Biochemist: The target is a Bola-like protein from Debaryomycetaceae: MSNPSTIIKSSDAPGPIEESIVEKLVNNLNPSYLKIANDSSKHAHHAGIRGATNVTESHFRIEVISNEFEGKNMPTRHRLIYSLLDDELKNKGVHALQMKTKTETESKK

The starting binder is this nanobody, numbered sequentially along its chain: QVQLQESGGGLVQAGGSLRLSCAASGSVTFINDAGWYRQAPGKQRELLASISETDKTNYADSVKDRFTISRDNAKNTVYLQINSLKPEDTAVYYCNSILLLEEAVIARYWGQGTQVTVSS

Modelled complex:
């Protein structure tokens, strides 16, 4: 029986990099909750965006509730997400990703 | 403030060696991926060497066998050993790293660069 999930995207018309992030997280973490926000306009002048060609889909925040995080400490969860989004972070110009990760048990309090 | 800072550049005679360092400072948990690049005046920036989170390395053919990238996670530092230097290696050398920060942020940073000048 599939688990209904809540997916909240940054807008009604998110760009291709956001869609790729969402697809990878959904397919690999089967989250009960995923929220993604595009913060690129807030960070266009940030020192970390030296010479970037991607200024519209460069900064994201995600909130992910998934039981795939069971038994994993925070650095391990963050490295898992890093490995899933390798192409976006290395090749597609995502310069920063802020993460909140919880198991379903953690999300209840 | 999170920063990458290169050091170890300078003037060296052809055939010599230098060890470049790239230290991550600030609220950094660890270095995910890192690379060394160089840019000579009037040329495009070129990737020389990279090292992954799992210590897998890759090198440009032009520097293979002369350059070695390594990492010391305890010091949040990436190194480039550059041997058998030629005048053609004269450039500004930059490091670039993807860092995991203490605030649960993964972000890419560039250093300011360090000049390497190889005299004949």
């Amino acid at each position: 029986m599939s688990n209904p999930s809540t997916i909240i995207k940054s807008s009604d018309a998110p760009g291709p990099i956001e869609e790729s992030i969402v697809e990878k997280l959904v397919n690999n973490l089967n989250p009960s909750y995923l929220k993604i926000a595009n913060d690129s306009s807030k960070h266009a002048h940030h020192a970390g965006i030296r010479g970037a060609t991607n200024v519209t889909e460069s900064h994201f925040r995600i909130e992910v509730i998934s039981n795939e995080f069971e038994g994993k400490n925070m650095p391990t969860r963050h490295r898992l997400i890093y490995s899933l989004l390798d192409d976006e972070l290395k090749n597609k110009g995502v310069h920063a990703l802020q993460m909140k990760t919880k198991t379903e048990t953690e999300s209840k309090k | 403030q999170v920063q990458l800072q290169e050091s170890g550049g300078g003037l060296v005679q052809a055939g010599g060696s230098l060890r470049l360092s790239c230290a991550a400072s600030g609220s950094v948990t660890f270095i995910n991926d890192a690379g060394w690049y160089r840019q000579a005046p009037g040329k495009q920036r070129e990737l020389l060497a990279s090292i992954s989170e799992t210590d897998k390395t890759n090198y440009a053919d032009s520097v293979k066998d002369r350059f070695t990238i390594s990492r010391d996670n305890a010091k949040n530092t990436v190194y480039l050993q550059i041997n058998s230097l030629k005048p053609e290696d004269t450039a500004v050398y930059y490091c670039n790293s993807i860092l995991l920060l203490e605030e649960a942020v993964i972000a890419r940073y560039w250093g300011q660069g360090t000049q390497v000048t190889v005299s004949s």

Structural biologist: Every structure and outcome here is a computed prediction, not a laboratory measurement.

Biochemist: The binder's E53, in CDR2, grazes target R79 and Y82, while V105 and A107, in CDR3, rest on target Q98 and A96 respectively. If it carried E53S+V105P+A107G, would binding get stronger?

Structural biologist: No, it is predicted to weaken greatly, and no reliable bound structure emerges. Proline and glycine both tend to disfavor strands, so they may unsettle the stretch of CDR3 that pairs with the target's strand.

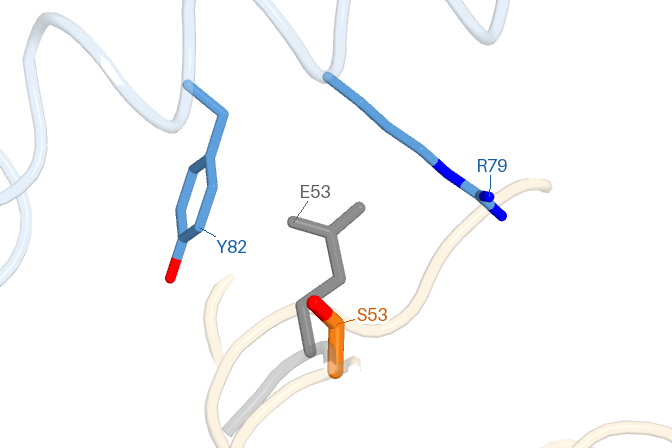
E53S near target R79 and Y82, with the variant overlaid on the earlier pose, the old side chain gray, the new one orange and target residues blue. The close-ups each come from a single predicted structure, whose polar contacts are dashed; some don't hold up in repeat predictions, and the text doesn't count them.

Biochemist: Binder N32 and I98 touch target Y82. Binder I106 sits against target Y82, L89 and M99, and pairs its backbone with L97. I only have budget for improvements. Does N32S+I98G+I106L qualify?

Structural biologist: It doesn't; predicted binding falls sharply, with no dependable placement. Shrinking or reshaping these side chains together probably strips away packing around target Y82.

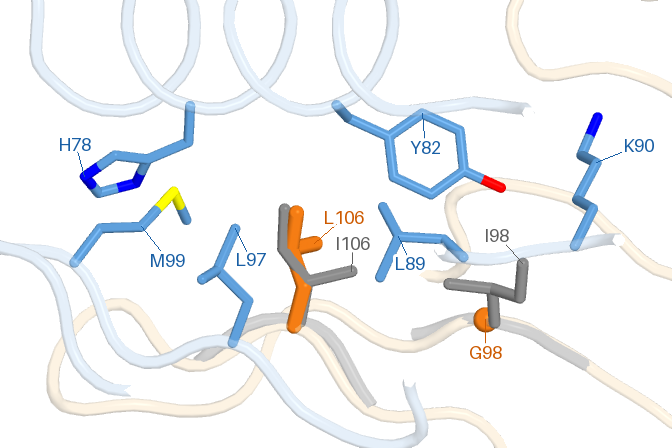
I106L and I98G with target Y82, L89, K90 and M99.

Biochemist: Binder R108 hydrogen bonds to the backbone of target L89 and pairs backbones with H95. If it changes along with the lightly engaged E53 and with V105, on target Q98, is E53Y+V105K+R108Y a poorer binder than the start?

Structural biologist: Yes, far poorer in the prediction, which cannot settle on a pose. Tyrosine may fail to replace arginine's reach to the target backbone, though the other mutations could contribute.

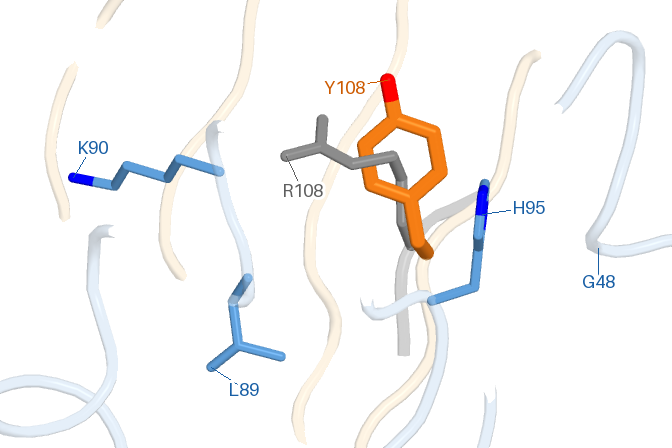
R108Y near target L89, K90 and H95, with the variant overlaid on the earlier pose.

Biochemist: Binder L100, in CDR3, leans on H78 in a target helix. Does L100F alone strengthen binding?

Structural biologist: Yes, predicted binding strengthens greatly, making this the best design so far. F100 keeps target H78 and also reaches R79 and Y82, so the broader ring probably covers the helix better. Binder D33 also no longer sits near target D86, which may ease charge repulsion.

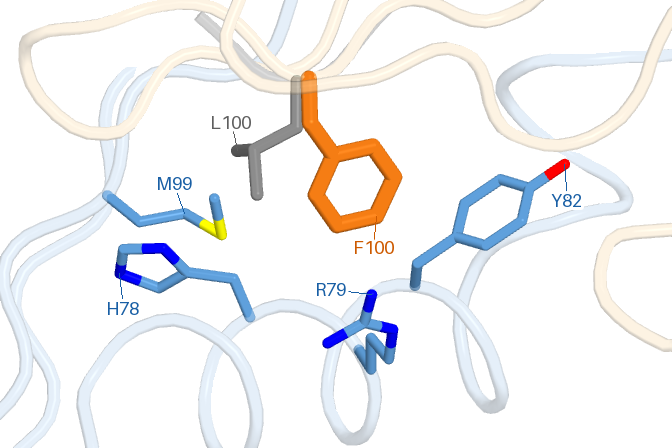
L100F with target H78, R79, Y82 and M99.

Biochemist: With F100 on that helix, binder E53 now makes a salt bridge to target R79, and binder V105 still touches target Q98. So if I introduce E53M+F100L+V105E, does binding go down?

Structural biologist: Yes, it is predicted to drop steeply, leaving no trustworthy pose. Giving up both the ring and the salt bridge could leave too little hold on the helix, but the individual effects aren't separable.

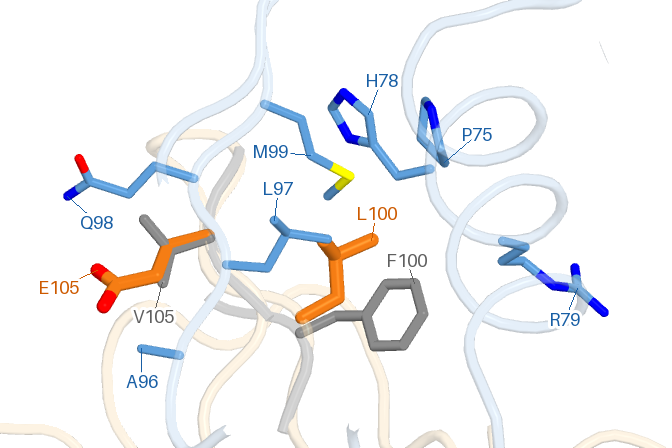
F100L and V105E with target H78, R79, Q98 and M99.

Biochemist: Back on the L100F design, binder D33 in CDR1 hydrogen bonds to target Y82 and forms a salt bridge with K90. Binder E53 pairs with target R79, and binder A107 touches target A96. Would D33E+E53D+A107S make binding stronger?

Structural biologist: No, it is expected to be much weaker, and the binder's position becomes uncertain. The charges are preserved, but changing each acid's length may misalign its salt bridge, and serine adds polarity at a nonpolar contact.

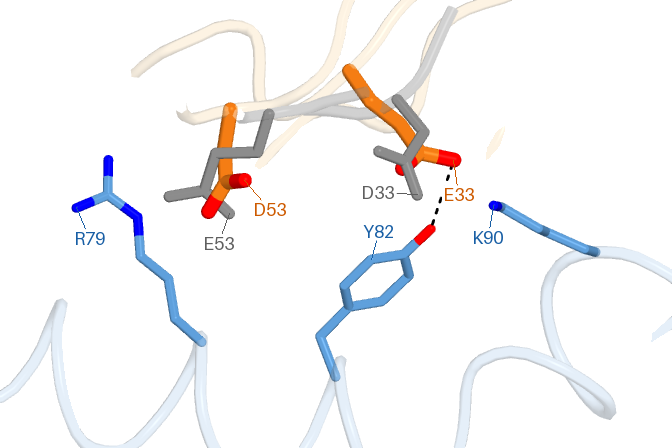
D33E and E53D with target R79, Y82 and K90.

Biochemist: Binder N32, F100 and I106 all touch target Y82, with F100 also on H78 and R79, and I106 on L89 and M99. Does N32L+F100Q+I106M qualify as an improvement?

Structural biologist: It doesn't; modelled binding goes far down. L32 stays on target Y82, while Q100 hydrogen bonds to target H78 but loses R79 and Y82. M106 keeps its backbone pairing and trades target L89 for H78. The new hydrogen bond apparently cannot repay the lost packing.

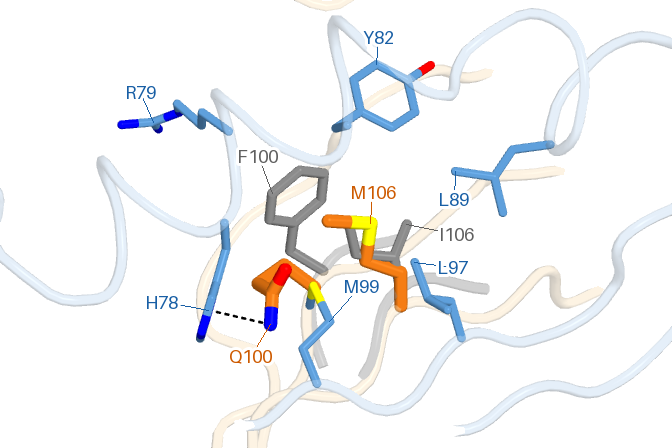
I106M and F100Q with target H78, R79, Y82 and L89.

Biochemist: Binder D33 and I98 both lie against target Y82 and K90, and binder A104 pairs backbones with target M99. Is D33G+I98F+A104G a poorer binder than the best design so far?

Structural biologist: Yes, much poorer by prediction, with no convincing bound arrangement. Glycine cannot make D33's salt bridge, phenylalanine may crowd position 98, and G104 may loosen CDR3. Any of these could matter.

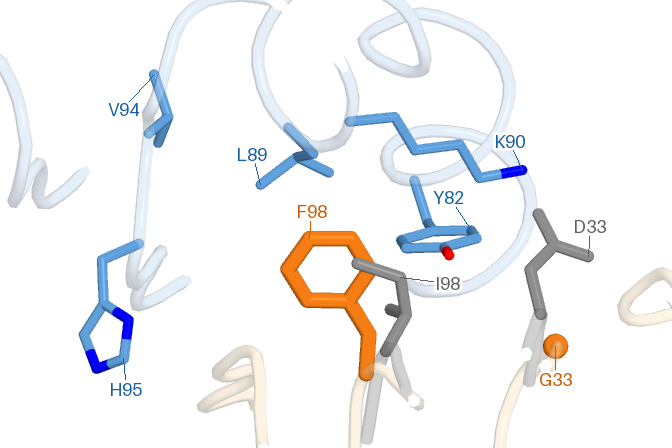
I98F and D33G with target Y82, L89 and K90.

Biochemist: Binder F30 rests on target R79, binder D33 holds target Y82 and K90, and binder R108 bonds through its backbone to target H95. Does F30Y+D33N+R108F strengthen binding?

Structural biologist: No, computed binding gets much weaker, and the nanobody sits differently. Y30 has no lasting contact, N33 only brushes target R79, and F108 lies on target Y82 and L89, pairing backbones with L97. Losing both charged side chains may let the original alignment slip.

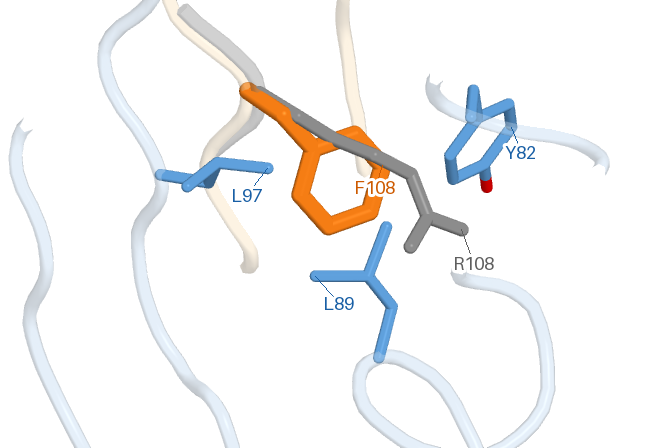
R108F with target Y82, L89 and L97, the old binder overlaid on the new pose.

Biochemist: Binder N32 touches target Y82, binder E53 pairs with target R79, and binder F100 spans target H78, R79 and Y82. If I introduce N32L+E53R+F100L, does binding go down?

Structural biologist: No, predicted binding goes up, and this becomes the best design so far. L32 lies on target Y82, while R53 touches target Y82 and S83 and forms a salt bridge with D86. L100 retains only target H78, but binder T29 gains target P75. The greasier residue at 32, the new charge pair, or both may outweigh losing the ring.

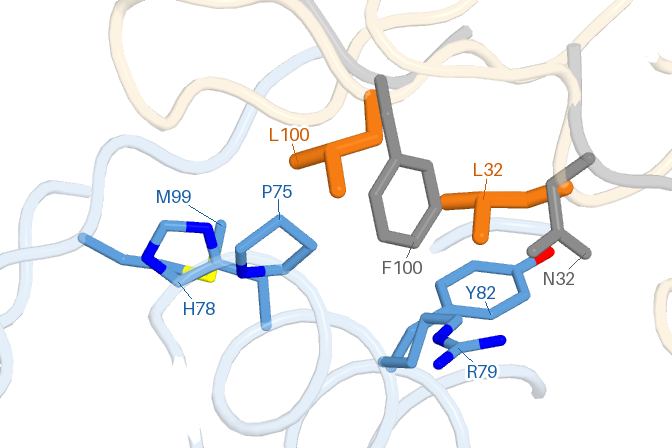
F100L and N32L with target P75, H78, R79 and Y82.

Biochemist: Now binder R53 pairs with target D86, binder V105 touches target Q98, and binder R108 bonds to the backbones of target L89, K90 and H95. Would R53I+V105P+R108K bind more strongly?

Structural biologist: No, it is predicted to bind far more weakly. I53 touches target R79, with no salt bridge. P105 contacts target H78, Q98 and M99, but binder A104 loses its backbone bond to M99, and K108 loses the bond to target K90. Proline may distort the strand pairing, compounding the other losses.

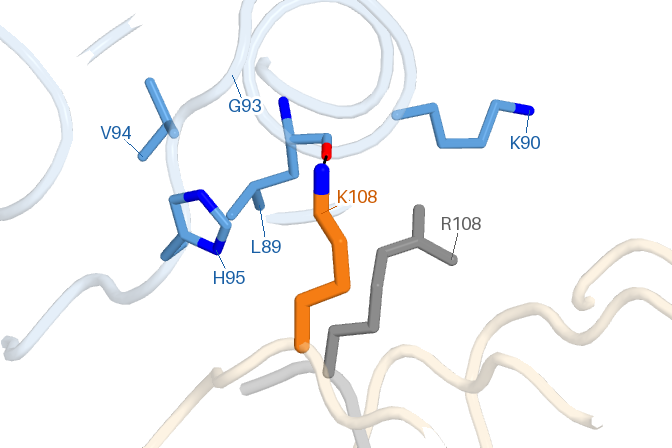
R108K with target L89, K90 and H95.

Biochemist: Binder T29 touches target P75, binder I98 sits against target Y82 and K90, and binder A107 meets target A96. Does T29V+I98T+A107V earn a place in my budget?

Structural biologist: It doesn't; expected binding falls a long way. V29 leaves target P75 and T98 loses target K90, although V107 adds target H95. Binder R108 also loses its bond to K90, and binder D33 and R53 approach like charges, target D86 and R79 respectively. A smaller, polar residue at 98 may undermine the surrounding fit.

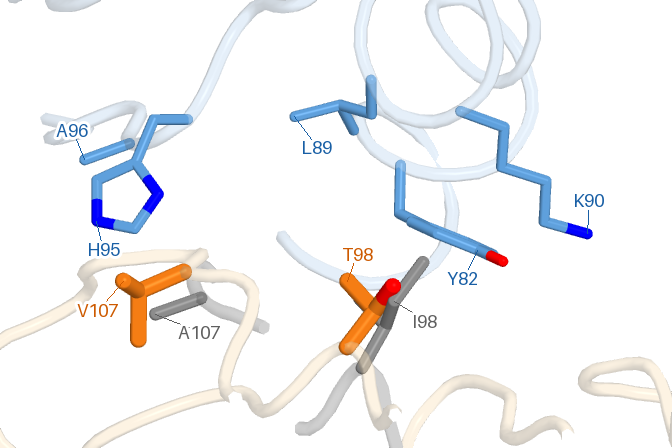
I98T and A107V with target Y82, K90, H95 and A96.

Biochemist: Take binder T29, on target P75, binder L32, on target Y82, and binder R53, paired with target D86. Is T29S+L32N+R53F a poorer binder than the best design so far?

Structural biologist: Yes, this candidate is predicted to be far poorer. S29 loses target P75, while N32 still touches target Y82. F53 keeps target Y82 and S83 but cannot pair with D86, which now lies near binder D33. That repulsion and a more polar residue at 32 may both hurt.

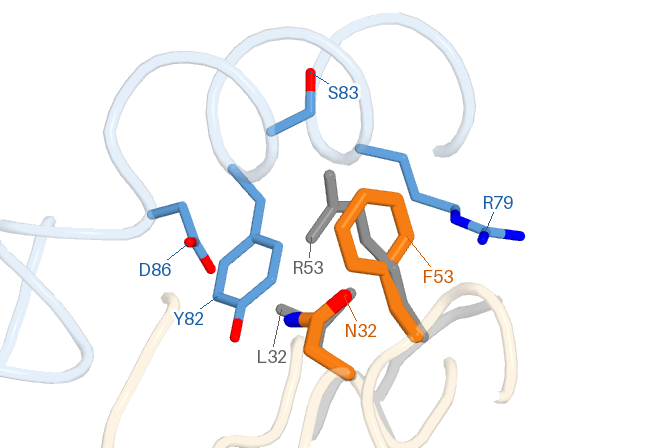
R53F and L32N with target R79, Y82, S83 and D86.

Biochemist: Binder R53 engages target Y82, S83 and D86, binder E103 has no consistent contact, and binder V105 touches target Q98. Does R53M+E103W+V105E strengthen binding?

Structural biologist: Yes, it strengthens predicted binding, and all three carry forward in the best design so far. M53 lies against target R79 and Y82, E105 stays on target Q98, and W103 makes no stable contact. Flexible methionine may suit the helix surface, but the contacts don't clearly explain the gain. M53 and E105 also appeared in a much weaker candidate lacking L32 and W103, so context seems important.

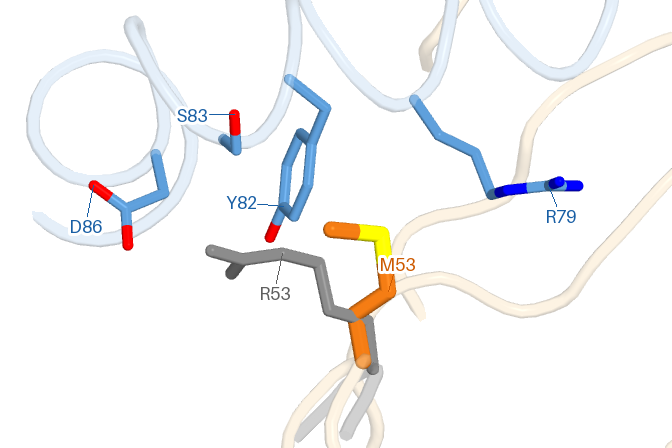
R53M with target R79, Y82, S83 and D86.

Biochemist: Binder I98 still sits against target Y82 and K90. So if I introduce just I98L, does binding go down?

Structural biologist: Yes, modelled binding drops sharply. L98 keeps target Y82 but swaps K90 for L89. Binder D33 loses its packing on target Y82 and its salt bridge to K90, and binder R108 loses its bond to target L89. Since the two isomers are the same size, isoleucine's branching probably supports these neighboring interactions.

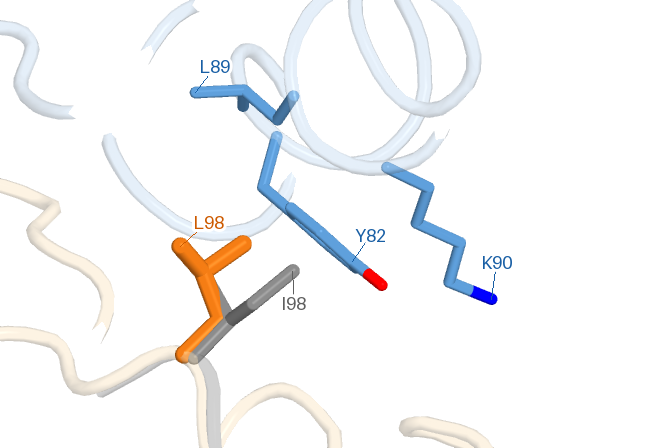
I98L with target Y82, L89 and K90.

Biochemist: Binder T29 touches target P75, binder L32 touches target Y82, and binder L100 now covers target P75 and H78. With T29I+L32I+L100T, would binding get stronger?

Structural biologist: No, it is predicted to weaken greatly. Both isoleucines keep the old partners, while T100 hydrogen bonds to target H78 and loses P75. As with glutamine, a polar residue at 100 may be a poor trade for hydrophobic coverage, though neither mutation was isolated.

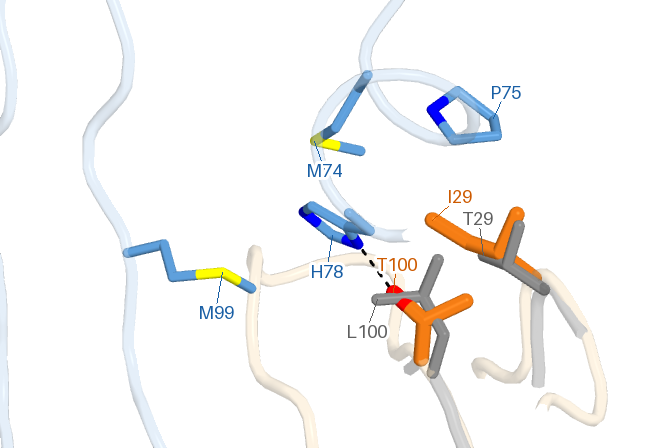
L100T and T29I with target M74, P75 and H78.

Biochemist: Binder I98 contacts target Y82 and K90, binder L100 covers target P75 and H78, and binder R108 bonds to target L89, K90 and H95. Does I98V+L100Y+R108D qualify as an improvement?

Structural biologist: It doesn't; computed binding goes far down. Y100 keeps its partners and adds a hydrogen bond to target H78, and binder F30 gains target P75. However, V98 loses target K90, D108 bonds only to target H95, and binder I106 loses target L89. A short acid probably cannot replace arginine as a donor to backbone carbonyls.

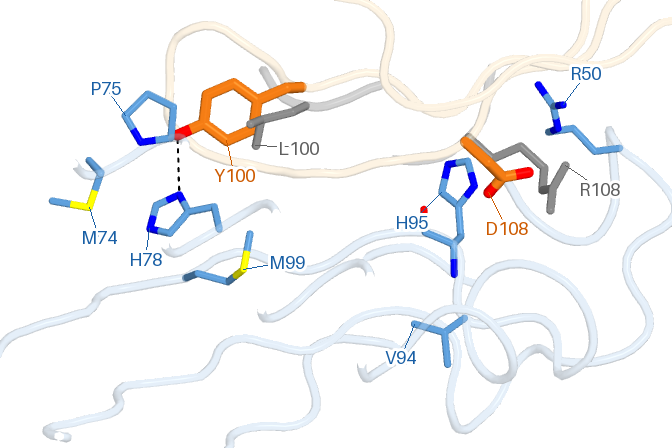
L100Y and R108D with target P75, H78 and H95.

Biochemist: Binder L32, I98 and I106 surround target Y82, with I98 also on target K90 and I106 on target L89 and M99. Is L32M+I98T+I106V a poorer binder than the best design so far?

Structural biologist: Yes, much poorer in the prediction. M32 adds target R79, and V106 keeps its partners while adding packing on target L97. But T98 and binder R108 both lose target K90, and binder D33 nears target D86. The earlier I98T candidate shows the same pattern, making that mutation a likely contributor.

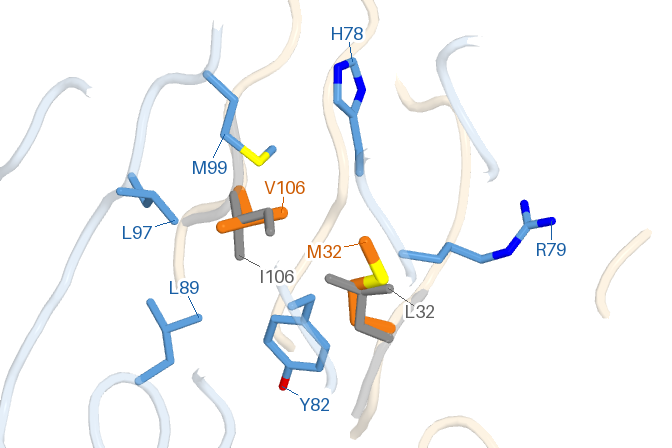
I106V and L32M with target R79, Y82, L89, L97 and M99.

Biochemist: Which design comes out best overall?

Structural biologist: The one carrying N32L+E53M+E103W+V105E relative to the start. It is predicted to bind far better than the starting nanobody, with a confidently modelled interface: QVQLQESGGGLVQAGGSLRLSCAASGSVTFILDAGWYRQAPGKQRELLASISMTDKTNYADSVKDRFTISRDNAKNTVYLQINSLKPEDTAVYYCNSILLLEWAEIARYWGQGTQVTVSS

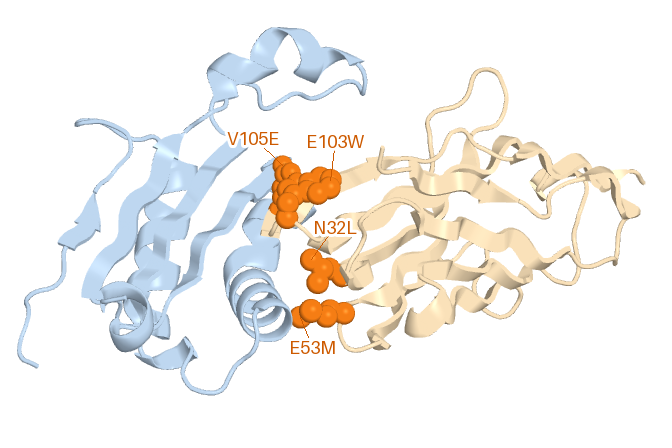
The whole final complex, with the target pale blue, the binder pale orange and the side chains that differ from the start as orange spheres.

Biochemist: What does this target want from a binder?

Structural biologist: The predictions favor a CDR3 running along the target's strand, with the backbones of binder A104, I106 and R108 bonded to target M99, L97 and H95. They also favor hydrophobic cover around target Y82, from binder L32, I98 and I106. Isoleucine at 98 has the most direct support, since even leucine fares badly. Binder D33 and R108 supply polar anchors near target K90.

Along the target helix, they favor keeping binder T29 and F30, with leucine or phenylalanine at 100. Phenylalanine wins the only isolated comparison there but is untested in the final design. Binder position 53 can take methionine or arginine, and 105 valine or glutamate, depending on context.

They disfavor proline or glycine in the pairing stretch, glutamine or threonine at 100, and replacing binder D33, I98, I106 or R108. Apart from I98L, those warnings come from combined mutations, so each one's share is uncertain.